# Mutating a nanobody at its interface with DifB

The starting design was a 116-residue nanobody that sat against the bacterial protein DifB using all three of its binding loops, the CDRs, and a little of its framework. All structures and effects on binding here were computed predictions, not measurements.

The target sequence: MSAPADAADQLRAFGLTYPEAHLKSPWPGHADLAVKDKTFAYVSAAGEPFSLSCKLPFTGPEAREMSFVQPTGYGLGKSGWVTASWPDDVADPMAMFRAWIDESYRAQAPKKLVALAPAFAG

The starting nanobody: QLQLVESGGGLVQAGGSMRLSCAASGSIFSSVAGWHRQAPGKQRELVAAILDEGTNYDDSVKGRFTISRDNTKNTVYLQMNSLKVEDTAVYYCARRLSITSNYDYWGQGTQVTVSS

The predicted pose of the binder on its target:
């Protein structure tokens, strides 16, 4: 099952609505979501197979039971990071991934910025 | 293109120390870097990683090895203290532009030999 062509860009746009969220672009065509010095979502480049990695201290154990989710490499999995491909059997994958980005932002950002973030409505 | 150049390997007696360096060419912002090693007849294994989330170490090197980076020099280091014969391996620097990328950049490897 392939992702909508603009799924990664839509998730970047969503993440950029968070306080002081910005893009890190370590290579042309790659842009990950960051706040201060911390990345809160790694997002696939346009034209590449969909991939999203987020830090999920609360929903990570449940997420890792899903067939399209695995612990993130480079030891990040031990720190609560998961990596997902595009799911075959989720009714609204974008809603799920927005919730992931919200949880990850709240895990990575300073508490004062988290207090400024809007309440997540799904 | 990103090219990685490792240096600092060689021969050292058990109990000694050694510092490996991994410089990247060009101005590349990288959020993920790590050191791997491969002993003869064994699979390549992650030794240490450094990312925005902090550092990760294989249990066999905790307390003895320290990974660090200097972003102004685009260089990643591995300080290896209290070296043991079992640390003998080819050490490879790895970097990934984004954790979601399908491609790691690897150095050519540097030999570390620890003699008793």
């Amino acid at each position: 099952m392939s992702a909508p062509a603009d799924a990664a860009d839509q998730l970047r746009a969503f993440g950029l609505t968070y306080p002081e969220a910005h893009l890190k672009s370590p290579w042309p065509g790659h842009a990950d979501l960051a706040v201060k010095d911390k990345t809160f979502a790694y997002v696939s480049a346009a034209g590449e197979p969909f991939s999203l990695s987020c830090k999920l201290p609360f929903t990570g154990p449940e997420a890792r039971e899903m067939s399209f989710v695995q612990p993130t490499g480079y030891g990040l999995g031990k720190s609560g990071w998961v990596t997902a491909s595009w799911p075959d059997d989720v009714a609204d994958p974008m809603a799920m991934f927005r919730a992931w980005i919200d949880e990850s932002y709240r895990a990575q950002a300073p508490k004062k910025l988290v207090a400024l973030a809007p309440a997540f409505a799904g | 293109q990103l090219q990685l150049v490792e240096s600092g390997g060689g021969l050292v007696q058990a109990g000694g120390s050694m510092r490996l360096s991994c410089a990247a060419s060009g101005s590349i912002f990288s959020s993920v870097a790590g050191w791997h090693r491969q002993a003869p007849g064994k699979q390549r294994e992650l030794v240490a990683a450094i990312l925005d989330e902090g550092t990760n170490y294989d249990d066999s090197v905790k307390g003895r090895f320290t990974i660090s980076r200097d972003n102004t020099k685009n260089t990643v280091y591995l300080q290896m203290n209290s070296l043991k014969v079992e640390d003998t391996a080819v050490y490879y620097c790895a970097r990934r532009l984004s954790i979601t990328s399908n491609y790691d950049y690897w150095g050519q490897g540097t030999q570390v030999t620890v003699s008793s």

Numbering runs sequentially along each chain, without an antibody scheme. The nanobody gathered Val32, Leu46, Ala49, Arg96, Ile99 and Asp104 around Tyr74, in a loop of DifB. Its CDR1 lay against the target's Lys24, Pro26 and Trp27, CDR2 met the target's Leu76, and CDR3 reached the strand carrying the target's Tyr42.

Each mutant was built on the best design so far, the template, and compared with it. Mutations were carried forward only when the mutant came out ahead.

## Leu51 to Phe and Asn102 to Leu

In the nanobody, Leu51 rested on DifB's Leu76, and Asn102 grazed DifB's Pro49. Changing them to Phe and Leu, respectively, was expected to weaken binding.

Both new side chains packed against those same partners, but the nanobody's Glu53 lost its hydrogen bond to the target's Gln108 and its contact with the target's Leu76. The larger ring may have displaced CDR2, though neither mutation was tried alone.

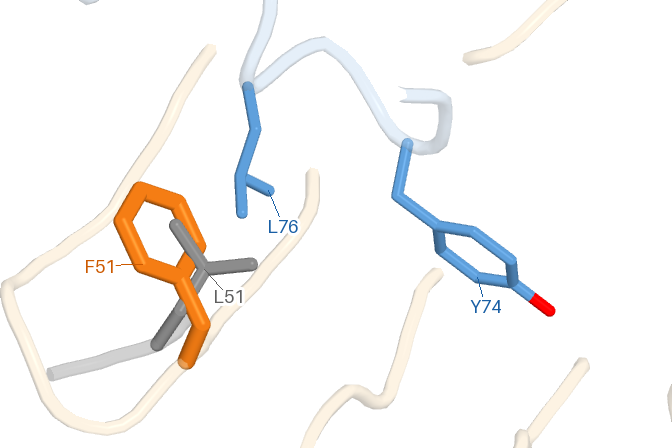
Leu51 to Phe beside DifB's Tyr74 and Leu76, with the old side chain gray, the new one orange and the target's residues blue. Only one of the repeated predictions is pictured each time, with dashes for its possible hydrogen bonds; a bond that most other predictions lack is treated as absent in the text.

## Asn56 to Val and Arg96 to Met

The nanobody's Asn56 hydrogen-bonded to the backbone of DifB's Tyr74, and its Arg96 lay against the same tyrosine. Introducing Val at 56 and Met at 96 was predicted to lower binding sharply.

This mutant could not be placed reliably on the target. Valine's side chain cannot form a hydrogen bond and methionine lacks arginine's charge, so either loss might have mattered.

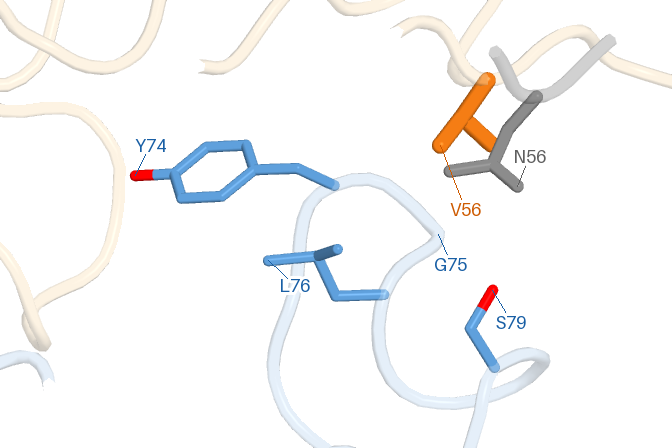
Asn56 to Val, with DifB's Tyr74, Gly75 and Leu76.

## Leu97 to Arg

Leu97, in CDR3, leaned on DifB's Trp27. Modelled binding after its mutation to Arg was stronger, and this mutant became the template.

Arginine kept the tryptophan contact, and its neighbour Ser98 gained a hydrogen bond to the target's His30. A positive charge can interact favorably with an aromatic ring, which may explain the advantage over leucine.

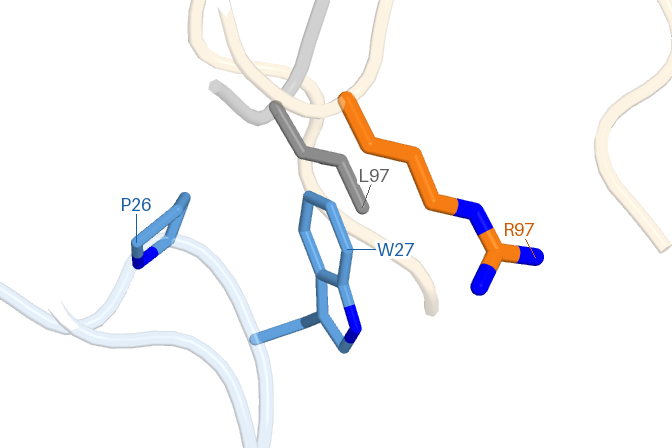
Leu97 to Arg near DifB's Pro26 and Trp27.

## Ile99 to Phe

The nanobody's Ile99 nestled among DifB's Tyr42, Thr72, Tyr74 and Leu76. Putting Phe there loosened the template's predicted grip.

The ring reached the same partners, while the nanobody's Ser98 lost its hydrogen bond to the target's His30. Perhaps this hollow suited a compact, branched side chain better than a broad, flat one.

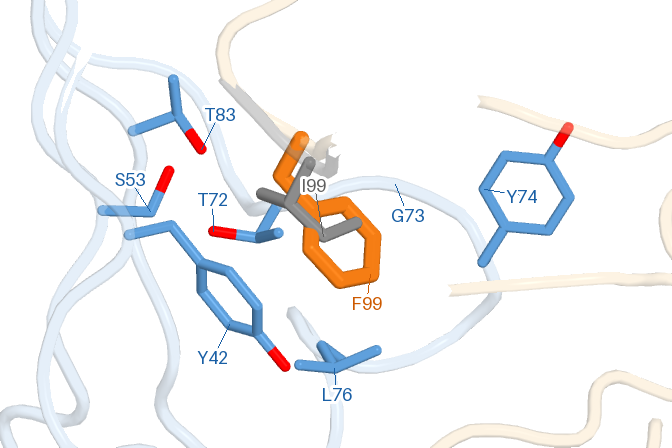
Ile99 to Phe among DifB's Tyr42, Thr72, Tyr74 and Leu76.

## Val32 to Phe and Thr100 to Gln

Val32 in CDR1 touched DifB's Tyr74, while Thr100 in CDR3 sat on DifB's Tyr42, Val43, Ser44 and Ser51. Mutating them to Phe and Gln was expected to weaken binding greatly.

Gln100 formed hydrogen bonds with the target's Ser53 and Tyr42 backbone, but Phe32 left the target's Tyr74 for Tyr42. The new bonds apparently could not make up for disturbed packing.

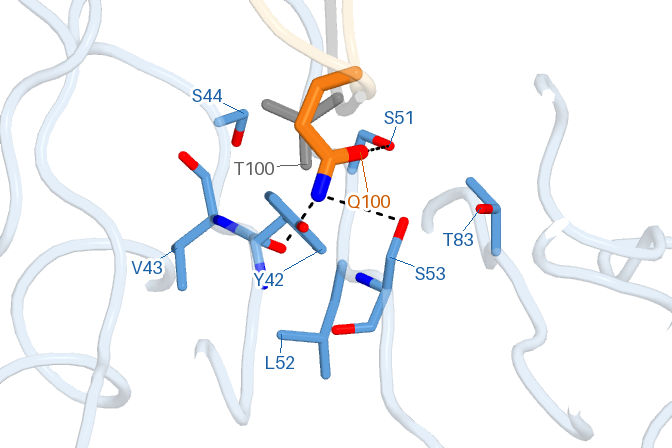
Thr100 to Gln, with DifB's Tyr42, Ser51 and Ser53.

## Phe29 to Trp, Arg96 to Ser and Thr100 to Phe

The nanobody's Phe29, Arg96 and Thr100 met DifB at Pro26, Tyr74 and the Tyr42 patch, respectively. Introducing Trp, Ser and Phe in their places lowered computed binding.

Trp29 only brushed the target's Trp27, Ser96 hydrogen-bonded to the target's Tyr74, and Phe100 extended to the target's Leu52 and Thr83. Meanwhile the nanobody's Leu46 and Ser98 came away from DifB's Tyr74 and His30. Those losses may have outweighed the gains, but no single mutation could be blamed.

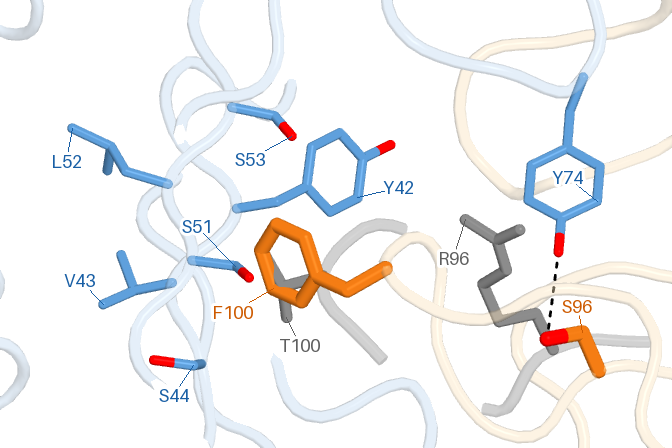
Thr100 to Phe and Arg96 to Ser, with DifB's Tyr42, Ser51 and Tyr74.

## Glu53 to Asn and Arg97 to Val

In this template, Glu53 only skimmed DifB's Thr39, Tyr42, Trp81 and Gln108, and Arg97 lay on DifB's Trp27. With Asn at 53 and Val at 97, predicted binding was about the same, so the template was kept.

The nanobody's Asn53 and Asp52 both hydrogen-bonded to the target's Tyr42. Val97 touched the target's Trp27 and His30, although its neighbour Ser98 lost the bond to that histidine. Gains in CDR2 may have offset a loss in CDR3, or both mutations may have been nearly neutral.

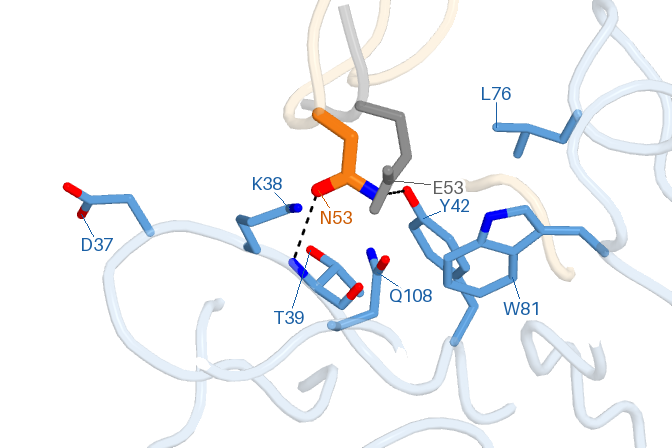
Glu53 to Asn near DifB's Thr39, Tyr42, Trp81 and Gln108.

## Ser98 to Trp and Thr100 to Gln

In CDR3, Ser98 touched DifB's Trp27 and hydrogen-bonded to its His30, while Thr100 covered the target's Tyr42 patch. Grafting Trp and Gln onto these positions loosened the modelled grip.

Trp98 retained only packing against the histidine, and Gln100 bonded to the target's Ser51 and Ser53 but left its Val43 and Ser44. Both mutants carrying Gln100 had fared worse, hinting that a small residue fitted better, though the mutation was never isolated.

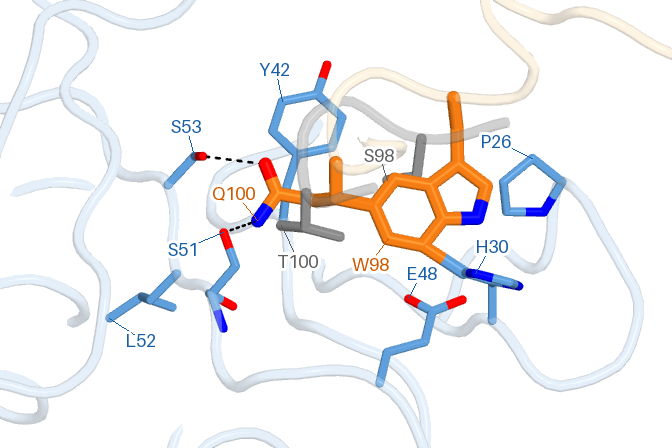
Thr100 to Gln and Ser98 to Trp, with DifB's His30, Tyr42, Ser51 and Ser53.

## Val32 to Ile and Arg96 to Phe

The nanobody's Val32 and Arg96 both pressed on DifB's Tyr74. Replacing them with Ile and Phe was expected to weaken binding severely.

Both still touched the tyrosine, but the nanobody's Asp104 no longer packed against it. Added bulk may have crowded the site, and arginine's charge may also have been missed.

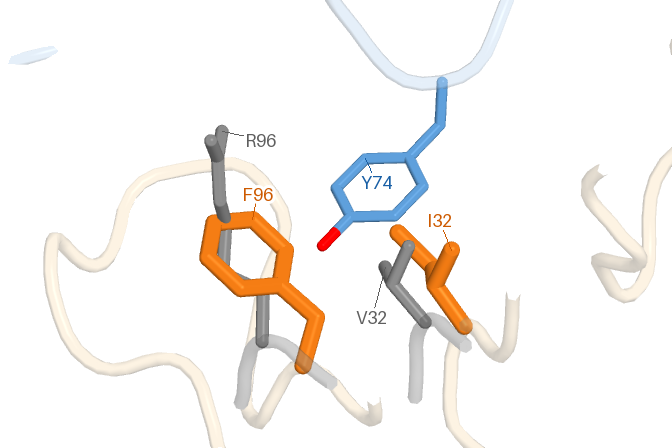
Arg96 to Phe and Val32 to Ile around DifB's Tyr74.

## Asp104 to Gly

Asp104, in CDR3, both lay against DifB's Tyr74 and hydrogen-bonded to it. Introducing Gly was predicted to lower binding steeply.

Glycine made no lasting contact with the target. A carboxylate is a good acceptor for a tyrosine hydroxyl, so this single mutation suggested that the bond was an anchor, although glycine could also have slackened the loop.

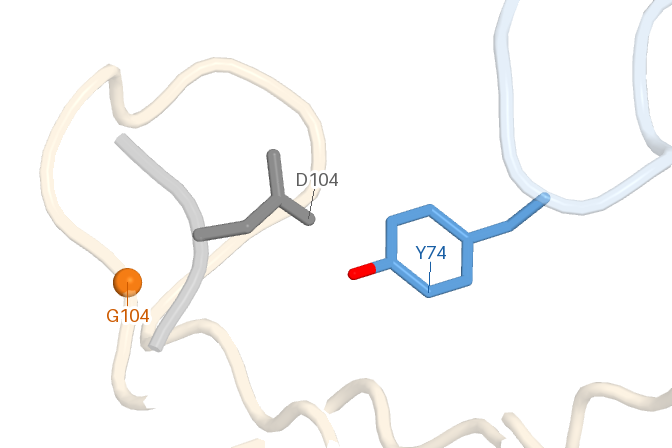
Asp104 to Gly beside DifB's Tyr74.

## Val32 to Tyr

The nanobody's Val32 lined the pocket for DifB's Tyr74. Computed binding after its mutation to Tyr was weaker.

Like phenylalanine before it, the new ring met the target's Tyr42 instead. An aromatic side chain was probably too large for the space valine had filled.

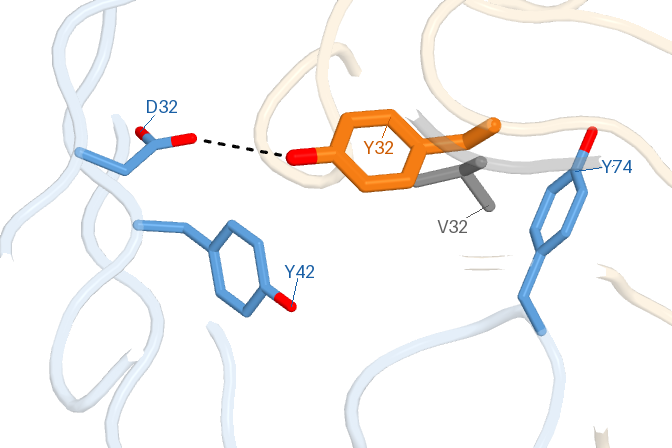
Val32 to Tyr, with DifB's Asp32, Tyr42 and Tyr74.

## Ala33 to Met, Leu51 to Asn and Asp52 to Pro

On the nanobody, Ala33 grazed DifB's Tyr74, Leu51 rested on DifB's Leu76, and Asp52 formed a salt bridge with DifB's Lys24. Placing Met, Asn and Pro at these positions greatly loosened the predicted grip.

No trustworthy arrangement of the complex emerged, leaving no contacts to interpret. Losing a hydrophobic contact, removing a charge and constraining CDR2 with proline were all plausible causes.

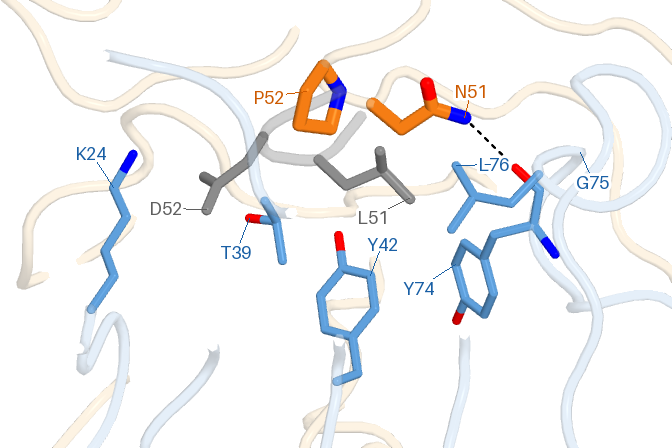
Leu51 to Asn and Asp52 to Pro, with DifB's Lys24, Tyr42 and Leu76.

## Phe29 to Tyr and Glu53 to Asp

Phe29 in CDR1 lay on DifB's Pro26, and Glu53 in CDR2 made only glancing contacts around DifB's Thr39. Mutating them to Tyr and Asp was expected to improve binding, and both mutations joined Arg97 in the template.

Tyr29 covered the target's Trp27 as well as Pro26, and Asp53 hydrogen-bonded to the backbone of the target's Thr39. A salt bridge also appeared between the nanobody's Asp58 and DifB's Lys78. The shorter acid and the wider ring contact may each have refined the fit.

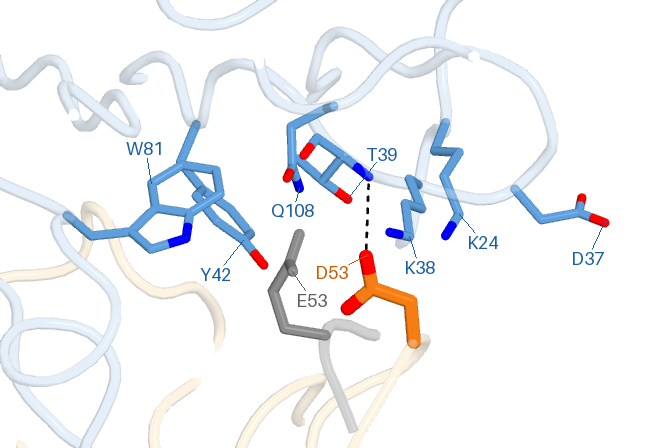
Glu53 to Asp near DifB's Lys38, Thr39 and Tyr42.

## Asp52 to Glu, Ala94 to Val and Tyr103 to Lys

The nanobody's Asp52 now scarcely reached DifB's Lys24, its Ala94 just brushed DifB's Tyr74, and its Tyr103 had no stable partner on the target. Introducing Glu, Val and Lys, respectively, raised predicted binding, and all three were carried forward.

Val94 packed against the tyrosine, while the nanobody's Asp104 kept only its hydrogen bond there. Glu52 remained marginal and Lys103 made no steady contact. Valine filling a small gap was the most visible explanation, but it was not tested alone.

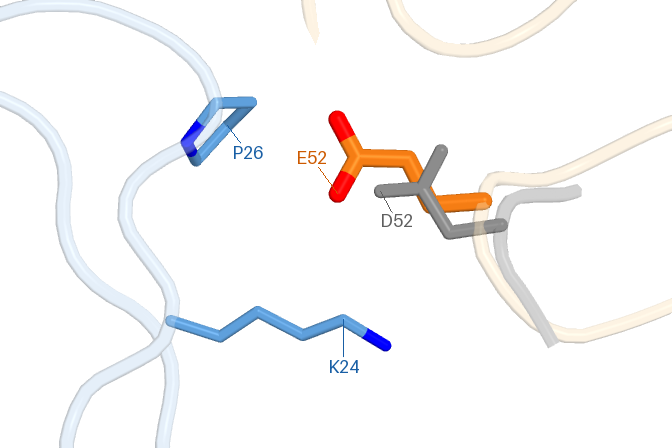
Asp52 to Glu near DifB's Lys24 and Pro26.

## Asp104 to Tyr

The new template's Asp104 still hydrogen-bonded to DifB's Tyr74. Modelled binding after its mutation to Tyr was far weaker.

The mutant's position on the target was too uncertain to describe. Both removing and enlarging this side chain had now been costly, which pointed to a need for the short, acidic acceptor.

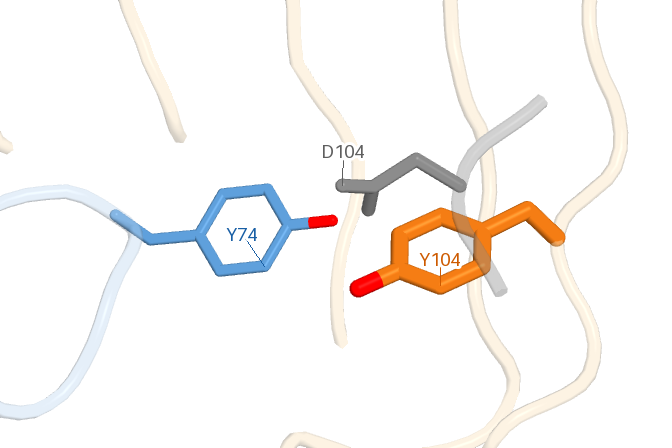
Asp104 to Tyr beside DifB's Tyr74.

## Val94 to Tyr, Arg95 to Tyr and Arg96 to Lys

In CDR3, Val94 and Arg96 flanked DifB's Tyr74, with Arg95 touching it lightly. Grafting Tyr at 94 and 95 and Lys at 96 loosened the computed grip considerably.

Tyr94 and Lys96 stayed on the tyrosine, while Tyr95 had no steady partner. Farther away, the nanobody's Asp53 lost its bond to the backbone of DifB's Thr39, and its Ser98 and Ile99 parted from DifB's Trp27 and Thr72. Bulk at the base of CDR3 may have shifted the whole fit.

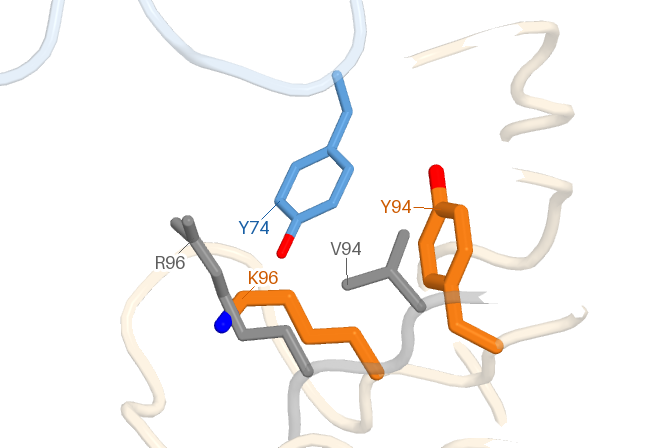
Val94 to Tyr and Arg96 to Lys around DifB's Tyr74.

## Val32 to Ile, Ala33 to Trp and Arg97 to Trp

The nanobody's Val32 and, faintly, Ala33 touched DifB's Tyr74, while Arg97 in CDR3 leaned on DifB's Trp27. Ile at 32 with Trp at 33 and 97 was expected to weaken binding greatly.

Ile32 and Trp97 kept their partners, Trp33 found none, and the nanobody's Ile99 slipped off the tyrosine. Crowding seemed likely, though its source could not be assigned.

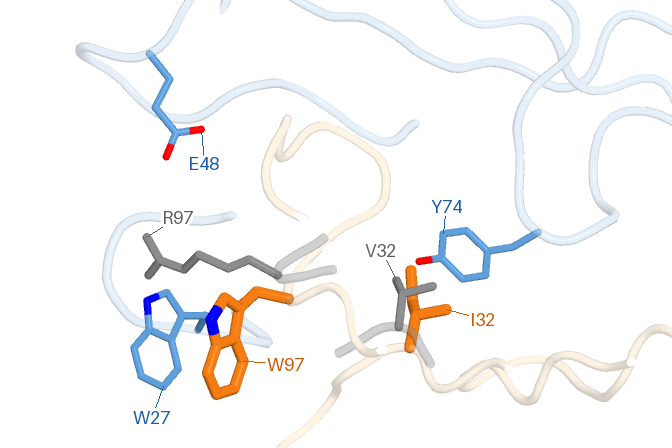
Arg97 to Trp and Val32 to Ile, with DifB's Trp27, Glu48 and Tyr74.

## Arg97 to Leu

This mutation returned the nanobody's Arg97, lying against DifB's Trp27, to the starting residue. Introducing Leu lowered predicted binding.

Leucine still touched the tryptophan, but the nanobody's Ile99 lost contact with the target's Tyr74. Arginine had now come out ahead of leucine in two backgrounds, suggesting that it offered something beyond hydrophobic packing.

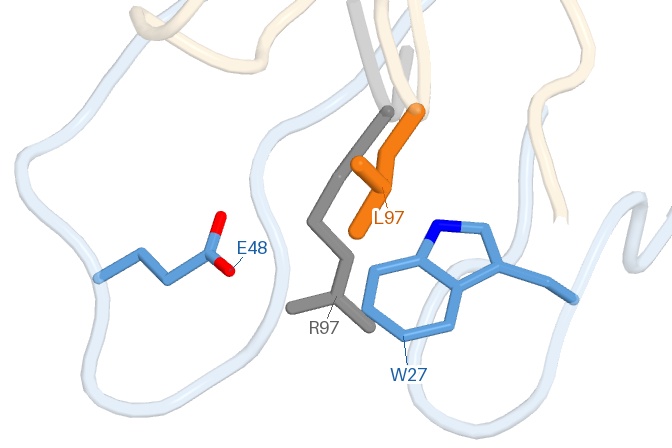
Arg97 to Leu near DifB's Trp27 and Glu48.

## Val32 to Ile

The nanobody's Val32, against DifB's Tyr74, was changed to Ile on its own. Computed binding after this mutation was weaker.

Ile32 held the tyrosine, but the nanobody's Ile99 again came off it. Even one extra carbon seemed enough to disturb the pocket, in keeping with the poorer showing of every mutant that enlarged this position.

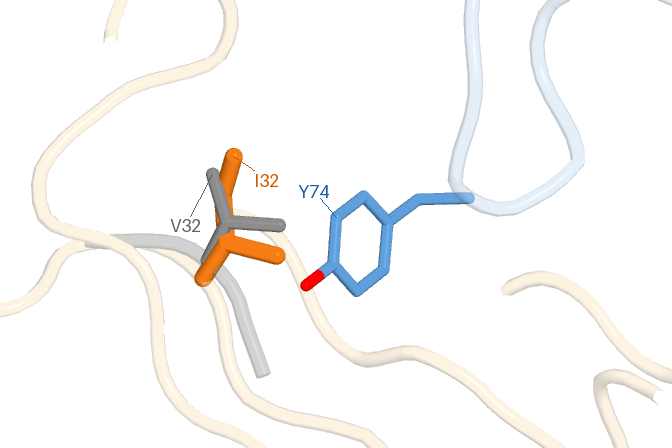
Val32 to Ile beside DifB's Tyr74.

## The mutations carried forward

The best design combined Phe29 to Tyr, Asp52 to Glu, Glu53 to Asp, Ala94 to Val, Leu97 to Arg and Tyr103 to Lys. It was predicted to bind far better than the starting nanobody, with a confidently modelled interface.

Its sequence: QLQLVESGGGLVQAGGSMRLSCAASGSIYSSVAGWHRQAPGKQRELVAAILEDGTNYDDSVKGRFTISRDNTKNTVYLQMNSLKVEDTAVYYCVRRRSITSNKDYWGQGTQVTVSS

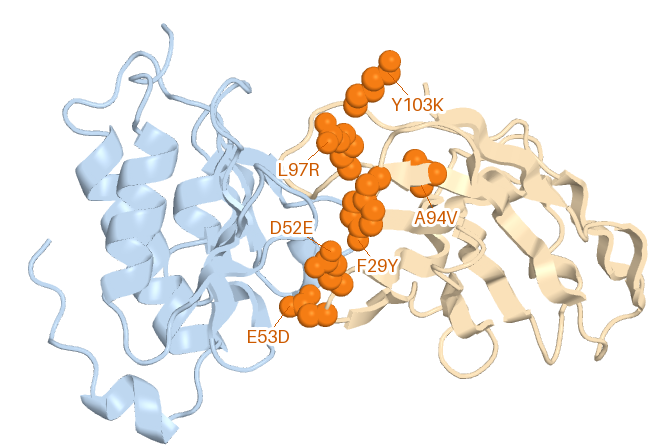
The final complex, with DifB pale blue, the nanobody pale orange and the side chains that differ from the start as orange spheres.

## What DifB wanted from a binder

Above all, the predictions favored a snug pocket for the target's Tyr74. The nanobody lined it with Val32, Leu46, Ala49, Val94, Arg96 and Ile99, and supplied hydrogen bonds from Asp104 to the tyrosine and from Asn56 to its backbone. Single mutations gave the clearest support to a small branched residue at 32, isoleucine over phenylalanine at 99, and aspartate at 104.

On the target's loop bearing Pro26, Trp27 and His30, they favored arginine over leucine at nanobody position 97. With less certainty, since these positions changed only in combination, they favored tyrosine at 29 and serine at 98 against that loop, threonine at 100 on DifB's Tyr42 strand, leucine at 51 on DifB's Leu76, and a short acid at 53 beside DifB's Thr39.

The things to avoid, by these predictions, were stripping away the hydrogen bonds to the target's Tyr74 and adding bulk where the nanobody already fitted closely, even when new contacts appeared. The mutants that came out ahead kept the core of that pocket and made modest changes around it.